Nanobody substitutions against an SRPBCC family protein

The binder covered a surface made of helices and proline-rich loops on an SRPBCC family protein from Hoeflea. Small, mostly nonpolar side chains lined this patch, with charged residues around it. All structures and outcomes below were computed by modelling, and none was measured.

Target sequence, possibly one domain of the protein: MGSRNDAPRPSLKVFVNAAPVAVFSVLSDMENRASFLSSVRRVIKVQPLPVEAGTSVREKRAIGTVFSRSFRIVEYRPPDYIAFSQRWLGLPIRLEITLRDERGGTLVTAHVASYPMAALRPIVRLIAAHWLRQWENDLSDIKRHVEPRANPAWREKLQDRQSSGPSGGSRRPSK

Starting nanobody (VHH) sequence: DVQLQASGGGSVQAGGSLRLSCVASQNIDDFVWMGWYRQVPGSQRERVALISKGYTLYAGSVEGRFTISRDNAKNSIYLQMNNLKPEDSAVYYCRAEGRSGYWGQGTQVTVSS

Backbone model:
Amino acid sequence: MGSRNDAPRPSLKVFVNAAPVAVFSVLSDMENRASFLSSVRRVIKVQPLPVEAGTSVREKRAIGTVFSRSFRIVEYRPPDYIAFSQRWLGLPIRLEITLRDERGGTLVTAHVASYPMAALRPIVRLIAAHWLRQWENDLSDIKRHVEPRANPAWREKLQDRQSSGPSGGSRRPSK
Amino acid sequence: DVQLQASGGGSVQAGGSLRLSCVASQNIDDFVWMGWYRQVPGSQRERVALISKGYTLYAGSVEGRFTISRDNAKNSIYLQMNNLKPEDSAVYYCRAEGRSGYWGQGTQVTVSS
């Protein structure tokens, strides 16, 4: 039985100005990660699809390594909770992401779960700090991707281009 | 148990349009989201578009050409597909995401060059 007196788990929080369902739908879009995450060069395999608990993702990262990496979704509860497991130096480490509706936007909280083997907790904390730094960059990319697409003005601009084509806009005088 | 009835597929020439419909057996506000997926034989299903109350999302390959919409009174969602290309040819499936995921029957879309 784990101790309730463990040190606080490493975490990060990011606010995204979009509803939780919008944020979750991008966060869970595993096969298209390379299109919105600057850290991902290519997604190699996602199995099984559609995304669910048990889905594994293999991808090539863009920065800091030539190696592919794999992780697995261990919990999948749209629109407010998803959890991942990834091996780091052979250690399976769990990261949990919670999405909470806050005043029309989403507070995204990512944290690394407590590691059951106490002797490994110091090294797991160092790995967690590194992993959460990667997630901070990824969540920033997700925020940049989702916020315009959740904006009604952006949808209206897209519809205008669809109906009128790519012709140049008319000028409007200042009032 | 939720039933989803998809329709509206067919054959069109490149540059043409089609509108897919999906009727749910219950109020669509009960779902977290609904969406359209497509599958070419031998490939995995891929997400094309999804919709929830006040939010839509599209795959990059269809952004600007496809429009998803919903009609709560008819418990339905729609996919308007404009400027269709041969690579849009696939079986299209409607999905509702809630406590479980539900699938509709596929409807074939074929775009000839």
């Amino acid at each position: 039985m784990g101790s309730r007196n463990d040190a606080p788990r490493p975490s990060l929080k990011v606010f995204v100005n979009a509803a939780p369902v919008a944020v979750f739908s991008v966060l869970s879009d595993m096969e298209n990660r390379a299109s919105f995450l600057s850290s991902v060069r290519r997604v190699i395999k996602v199995q099984p699809l559609p995304v669910e608990a048990g889905t594994s993702v293999r991808e090539k990262r863009a920065i800091g390594t030539v190696f592919s990496r794999s992780f697995r979704i261990v919990e999948y509860r749209p629109p407010d909770y998803i959890a991942f497991s990834q091996r780091w130096l052979g250690l399976p480490i769990r990261l949990e992401i919670t999405l909470r509706d806050e005043r029309g936007g989403t507070l995204v909280t990512a944290h690394v779960a407590s590691y059951p083997m106490a002797a490994l907790r110091p090294i797991v904390r160092l790995i967690a700090a590194h992993w959460l730094r990667q997630w901070e960059n990824d969540l920033s990319d997700i925020k940049r991707h989702v916020e315009p697409r959740a904006n009604p003005a952006w949808r209206e601009k897209l519809q205008d281009r669809q109906s009128s084509g790519p012709s140049g806009g008319s000028r409007r005088p200042s009032k | 148990d939720v039933q989803l009835q998809a329709s509206g597929g067919g054959s069109v020439q490149a540059g043409g349009s089609l509108r897919l419909s999906c009727v749910a057996s219950q109020n669509i506000d009960d779902f977290v989201w609904m969406g359209w997926y497509r599958q070419v034989p031998g490939s995995q299903r891929e997400r094309v578009a999804l919709i929830s109350k006040g939010y839509t999302l599209y795959a990059g390959s269809v952004e600007g050409r496809f429009t998803i919409s919903r009609d709560n009174a008819k418990n339905s969602i729609y996919l308007q597909m404009n400027n269709l290309k041969p690579e849009d040819s696939a079986v299209y499936y409607c999905r509702a995401e809630g406590r479980s995921g539900y699938w509709g029957q596929g409807t074939q879309v074929t775009v000839s060059s």

Numbering runs sequentially along each chain and follows no antibody scheme. At the start, binder Trp33, Leu50, Tyr55 and Leu57 lay along the target helix spanning Val21 to Val26, and Tyr55 also reached target Ala150. Binder Val32 and Glu97 met target Pro78, while binder Arg95 and Trp103 met target Pro50. Each design was built on, and compared with, the best one so far, called the parent sequence.

Design 1. Gly101Ser yielded a binder predicted to grip the target less firmly than the parent sequence. Gly101, in CDR3, had no stable contact with the target, and the variant could not be placed reliably. The contacts did not explain the loss, and the substitution was dropped.

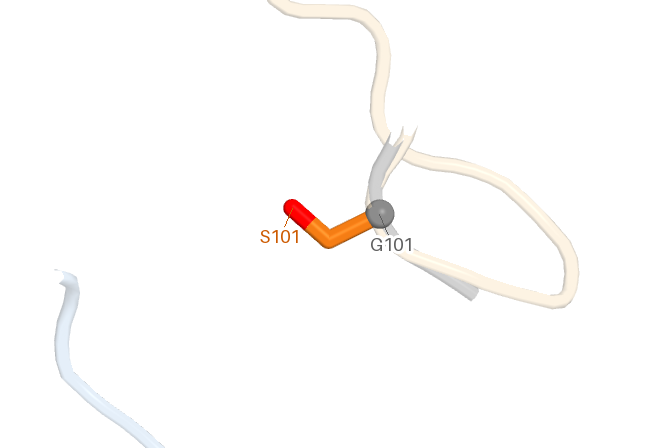
Gly101Ser laid onto the parent's pose, with no target residue near enough to draw; close-ups show old side chains in gray, new ones in orange and target residues in blue. In every panel, a dashed line is a polar contact in that particular model; a bond that most other predictions lack is treated as absent in the text.

Design 2. Put simply, Tyr55Met made the modelled binder stick less tightly. In CDR2, the tyrosine had rested against target Ala22 and Ala150, bridging two helices, whereas the methionine variant had no dependable pose. A flexible chain may cover these small residues less well than a flat ring. Tyr55 stayed.

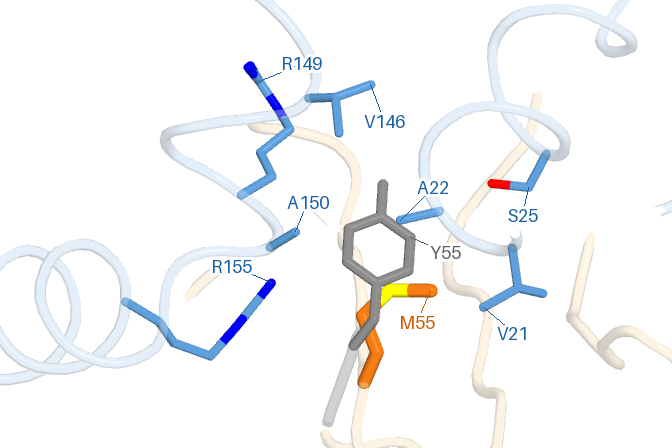
Tyr55Met near target Ala22, Ser25, Arg149 and Ala150.

Design 3. In silico, Ser52Val + Gly54Trp + Tyr55Val lowered affinity sharply. Within CDR2, Ser52 had grazed target Val21, Gly54 had made no lasting contact, and Tyr55 had covered target Ala22 and Ala150. The variant's placement was uncertain. Losing the ring or crowding the loop could each have contributed, and the set was discarded.

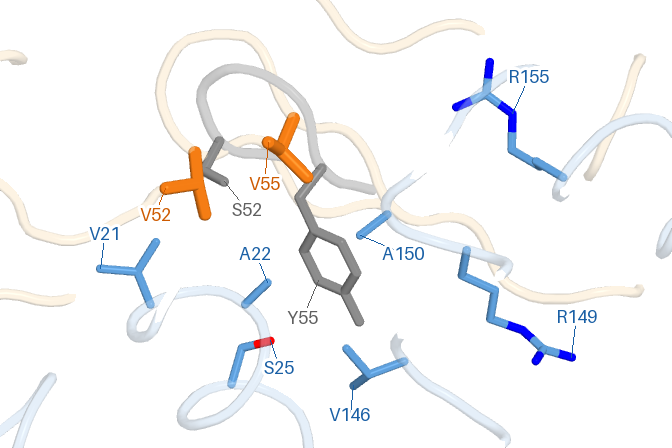
Tyr55Val and Ser52Val near target Val21, Ala22 and Ala150.

Design 4. Trp33Thr + Tyr55Phe + Gly98Thr gave a firmer predicted grip. In CDR1, Trp33 had lain against target Val21, Phe24, Ser25 and Pro78, while the smaller threonine only brushed Val21 and Ser25. Phe55 kept the contacts with target Ala22 and Ala150 and added Ser25 and Arg149. Position 98, in CDR3, had no stable contact before or after. A ring without a hydroxyl may have settled better between the helices, but no substitution could be credited alone. This became the parent sequence.

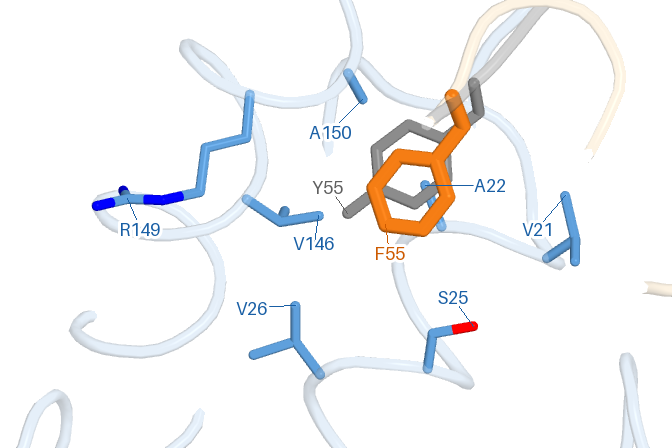
Tyr55Phe among target Ala22, Ser25, Arg149 and Ala150.

Design 5. Ser52Asp + Gly54Leu + Glu97Asp was predicted to make the binder stick far less tightly. In the new parent, Ser52 sat against target Val21, Gly54 skimmed Ala150, and Glu97 in CDR3 skimmed Tyr76 and Pro78. No reliable complex emerged. A carboxylate beside nonpolar Val21 was one plausible cost, though not an isolated one. The parent was kept.

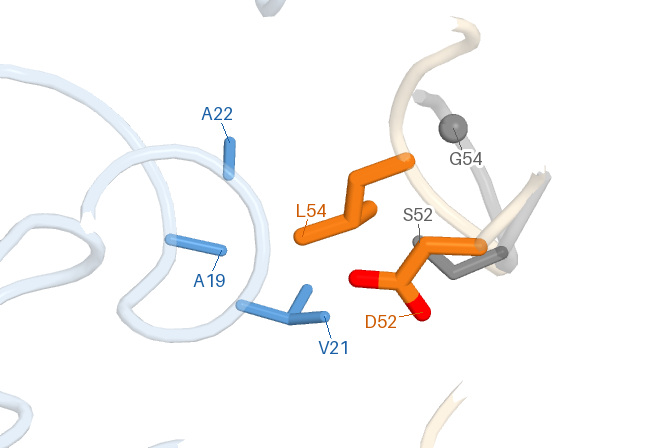
Gly54Leu and Ser52Asp laid onto the parent's pose near target Ala19, Val21 and Ala22.

Design 6. Thr33Lys + Leu50Val + Thr56Ser lowered computed affinity. Lys33 formed a hydrogen bond to target Ser25 in place of threonine's light contacts with Val21 and Ser25. In CDR2, Val50 lost leucine's slight contact with Ser25, and Ser56 grazed target Arg155 as well as Arg149. The new bond may not have repaid the cost of drawing a charged group out of water. None was retained.

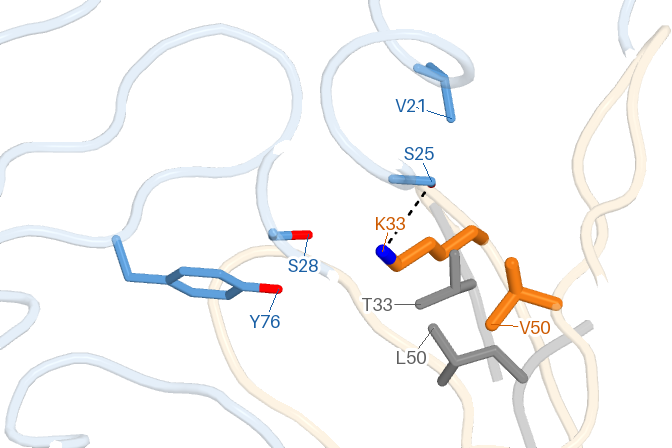
Thr33Lys and Leu50Val near target Val21, Ser25 and Tyr76.

Design 7. Phe55Gln + Glu97Pro + Thr98Asp yielded a binder expected to grip much less firmly. Phe55 had spanned both target helices, Glu97 had lightly met target Tyr76 and Pro78, and Thr98 had lacked a stable partner. The variant found no trustworthy pose. Glutamine removed a nonpolar face and proline restricted the CDR3 backbone, either of which could have mattered. The set was dropped.

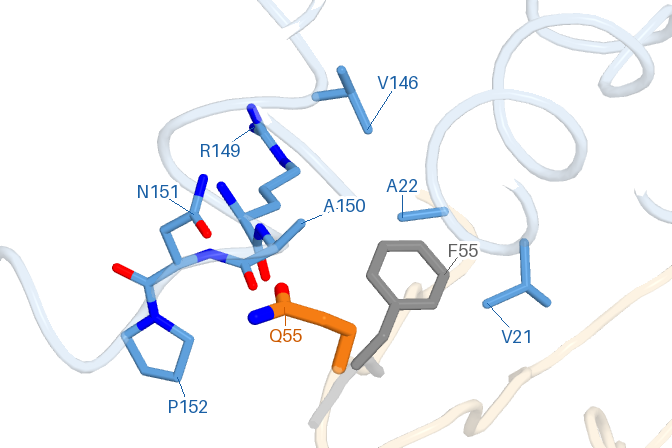
Phe55Gln laid onto the parent's pose near target Ala22, Val146, Arg149 and Ala150.

Design 8. Put simply, Gly54Leu + Arg95Leu made the binder stick far less tightly in the model. Gly54 had only brushed target Ala150, and Arg95, at the base of CDR3, target Pro50. The variant could not be positioned with confidence. Such light contacts explained little, although glycine permits backbone turns that leucine resists. The parent stood.

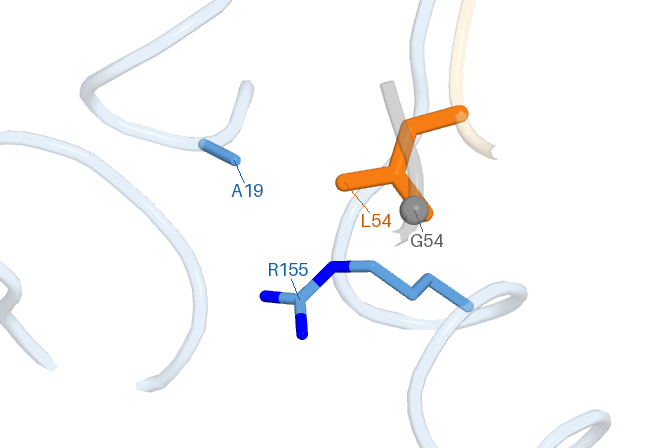
Gly54Leu near target Ala19 and Arg155.

Design 9. In silico, Phe55Leu + Thr56Arg reduced affinity. Leu55 held target Ala22 and Ala150 but gave up Ser25 and Arg149. Arg56 grazed target Arg149, as threonine had, now bringing a like charge. Binder framework Tyr37 also lost its contact with target Pro50. The narrower coverage fitted a preference for a ring at 55, but the arginine may have shared the blame. Neither was kept.

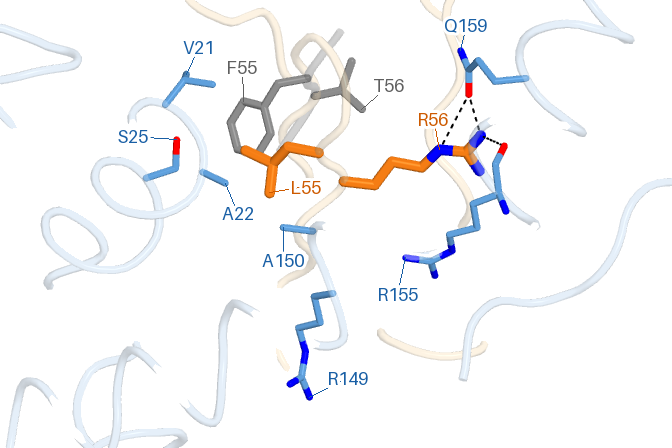
Phe55Leu and Thr56Arg near target Ala22, Arg149, Ala150 and Arg155.

Design 10. Leu50Asn + Thr56Trp + Arg95Lys greatly loosened the predicted grip. The original residues had made only glancing contacts, with target Ser25, Arg149 and Pro50 respectively, and the variant's pose was unresolved. Those contacts did not account for so large a loss. The parent was unchanged.

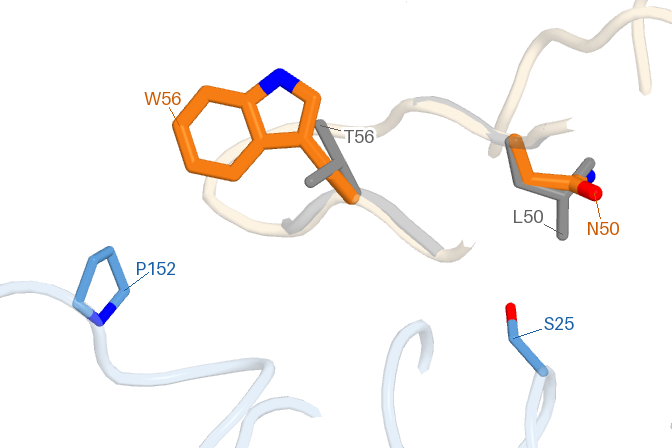
Thr56Trp and Leu50Asn laid onto the parent's pose near target Ser25 and Pro152.

Design 11. With Leu50Tyr + Arg95Leu, the binder was expected to stick less tightly. Tyr50 and Leu95 turned light contacts with target Ser25 and Pro50 into closer ones, and binder Glu97 gained a hydrogen bond to target Tyr76. However, binder Tyr37 left target Pro50, and framework Gln44 lost both its packing against target Leu49 and its hydrogen bond to that residue's backbone. Binder Arg99 also approached the like-charged target Arg77. The local gains seemed outweighed by costs elsewhere, and the pair was dropped.

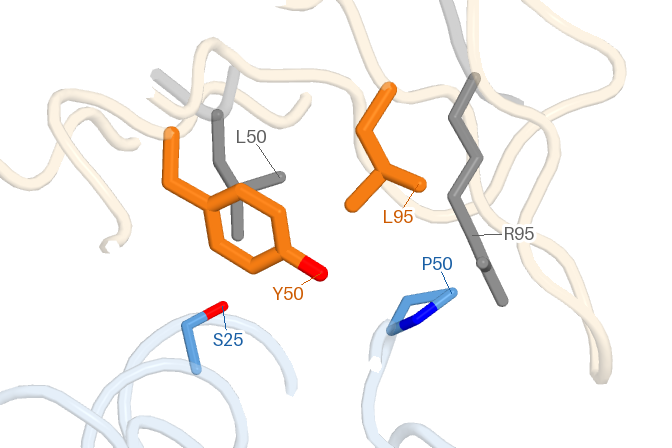
Leu50Tyr and Arg95Leu with target Ser25 and Pro50.

Design 12. Leu57Gln + Arg95Tyr lowered modelled affinity. Leu57, in CDR2, had rested on target Ser25 and Val26. Glutamine hydrogen-bonded to the Ser25 backbone and lay against Ser25 and Asp29, leaving Val26, which binder Phe55 now reached. Tyr95 lost arginine's faint contact with target Pro50. Trading nonpolar contact for a polar one may have been unfavorable, though the two effects were not separated. The parent was retained.

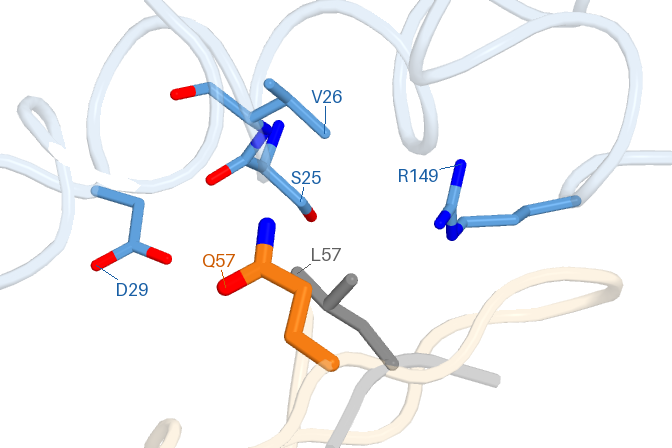
Leu57Gln near target Ser25, Val26 and Asp29.

Design 13. Gly54Gln + Phe55Tyr yielded a binder predicted to grip far less firmly, and the pose shifted. Gln54 brushed target Val21 and Pro152 in addition to Ala150. Tyr55 hydrogen-bonded to the backbone of target Ala19 and lay against Ala19, Val21, Ala22 and Ala150, leaving Ser25 and Arg149. Either the hydroxyl or the new side chain at 54 could have pulled CDR2 out of place. Both were discarded.

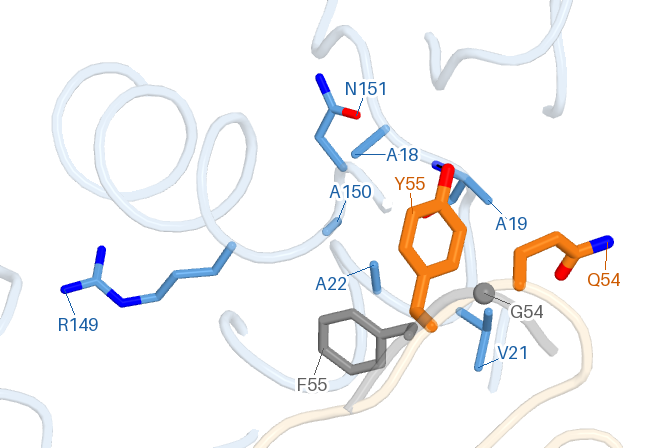
Phe55Tyr and Gly54Gln near target Ala19, Val21, Ala22 and Ala150.

Design 14. Put simply, Ser52Arg + Thr56Ile made the modelled binder stick much less tightly. Ser52 had nestled against target Val21, and Thr56 had skimmed target Arg149. No dependable pose was obtained. As with valine and aspartate earlier, a larger residue at 52 may have lacked room, although none was tried alone. The pair was dropped.

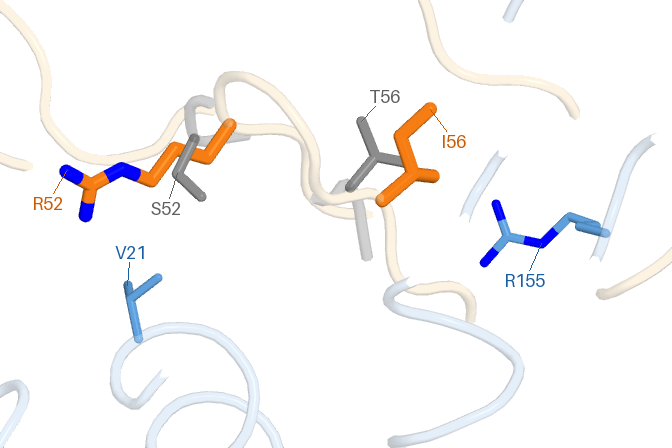
Ser52Arg and Thr56Ile near target Val21 and Arg155.

Design 15. In silico, Glu97Trp cut affinity severely. Glutamate had made only slight contact with target Tyr76 and Pro78, and the tryptophan variant could not be placed reliably. Aromatic rings often stack well against proline, but here the indole may have been too bulky for CDR3 to sit beside the target. Glu97 stayed.

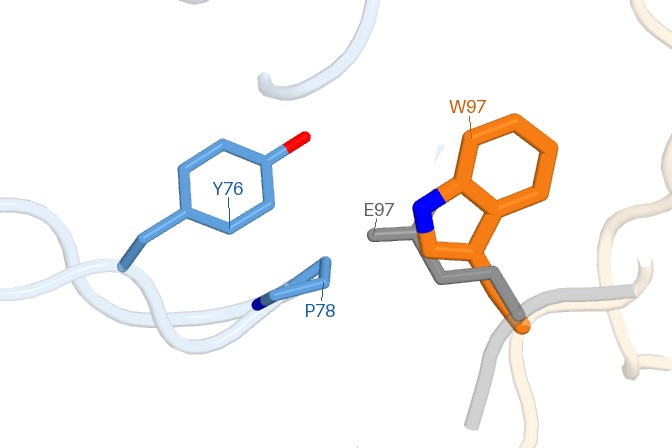
Glu97Trp laid onto the parent's pose beside target Tyr76 and Pro78.

Design 16. Gly54Ser + Thr56Arg gave a much weaker predicted grip. Light contacts with target Ala150 and Arg149 gave way to an uncertain pose. Thr56Arg had accompanied a milder loss in design 9, and every design replacing Gly54 had fared very poorly. This suggested that CDR2 needed glycine's backbone freedom, without proving it. The parent was kept.

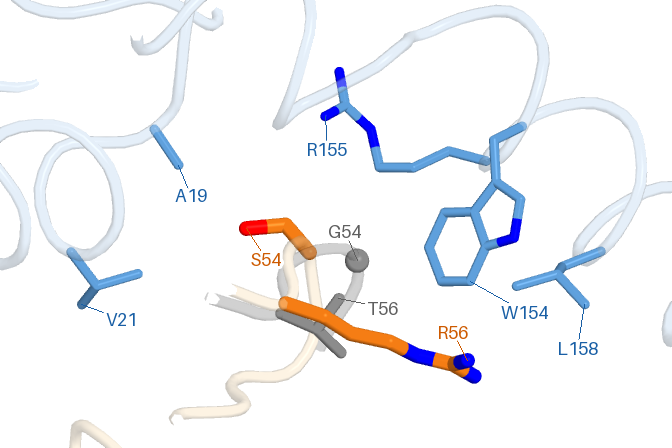
Thr56Arg and Gly54Ser near target Ala19, Val21, Trp154 and Arg155.

Design 17. Val32Ala was predicted to make the binder stick more tightly. In the parent, this CDR1 valine pressed against target Val21, whereas alanine only grazed it. The gain belonged to this substitution alone, yet came with less contact, so trimming the side chain may have relieved crowding. This became the parent sequence.

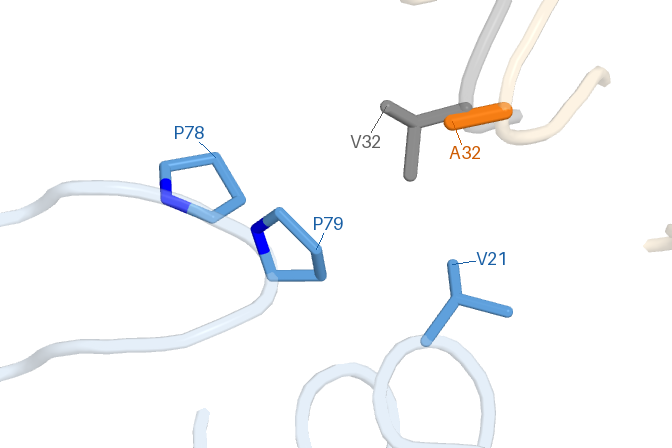
Val32Ala near target Val21, Pro78 and Pro79.

Design 18. Glu97Gly + Gly101Ser raised computed affinity substantially. Gly97 gave up the light contacts with target Tyr76 and Pro78, and position 101 still had no stable partner. Binder Thr98 now settled against target Pro78, while framework Arg47 lost its packing against target Asp29. Glycine may have let CDR3 reshape and bring Thr98 in. Gly101Ser had been unfavorable in design 1, but on a different parent, so the credit could not be divided. Both were kept.

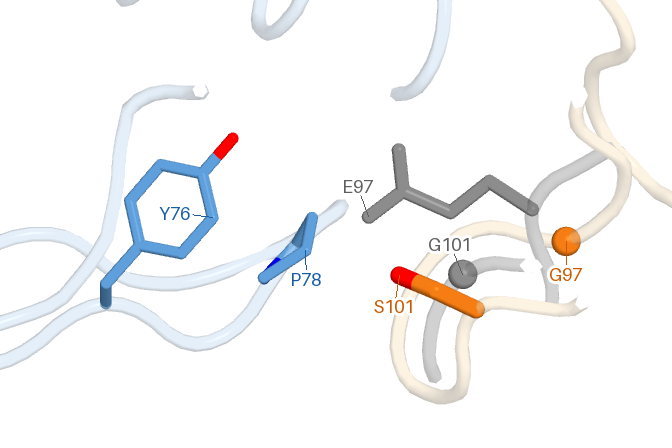
Glu97Gly and Gly101Ser with target Tyr76 and Pro78.

Design 18 was the best overall, with a confidently modelled interface and predicted binding far stronger than at the start. It carried Val32Ala + Trp33Thr + Tyr55Phe + Glu97Gly + Gly98Thr + Gly101Ser.

Final sequence: DVQLQASGGGSVQAGGSLRLSCVASQNIDDFATMGWYRQVPGSQRERVALISKGFTLYAGSVEGRFTISRDNAKNSIYLQMNNLKPEDSAVYYCRAGTRSSYWGQGTQVTVSS

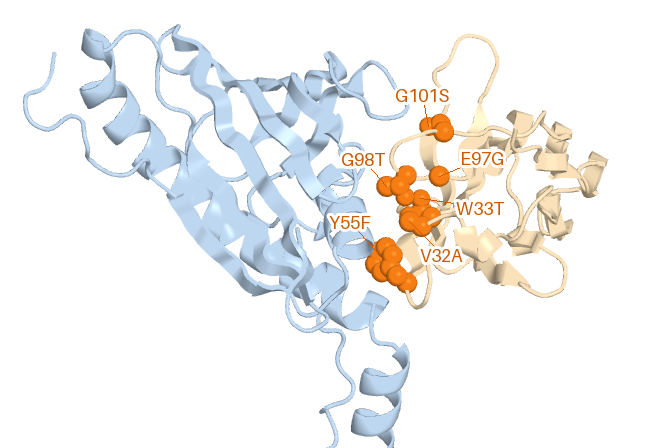
The final complex, with the target in pale blue, the binder in pale orange and side chains that differ from the start as orange spheres.

The predictions favored nonpolar cover for the target's helices. Binder Phe55 lay across target Ala22, Val146, Arg149 and Ala150, and binder Leu57 across Ser25 and Val26. Near target Val21, small residues were preferred: binder Ala32, Thr33 and Ser52. In CDR3, the favored arrangement paired Gly97 with Thr98 against target Pro78 and Pro79, while binder Arg99 lay along target Arg77, hydrogen-bonded to the Pro78 backbone and formed a salt bridge with Asp80.

The framework, never substituted, supplied much of the remaining modelled interface. Aromatic Tyr37 and Trp103 met target Pro50, and the Gln44 amide bonded to the backbone of target Val46 and Leu49. Binder Arg47 bonded to the target's Ser25 backbone and paired with its Asp29, and binder Glu63 paired with target Arg149.

The predictions argued against bulk at 97 and against losing the ring at 55. Less certainly, because these substitutions were only tried in combination, they argued against replacing Gly54, enlarging Ser52, or altering Leu50, Thr56, Leu57 or Arg95. New hydrogen bonds did not ensure a predicted gain, and both designs that pulled binder Tyr37 off target Pro50 fared worse.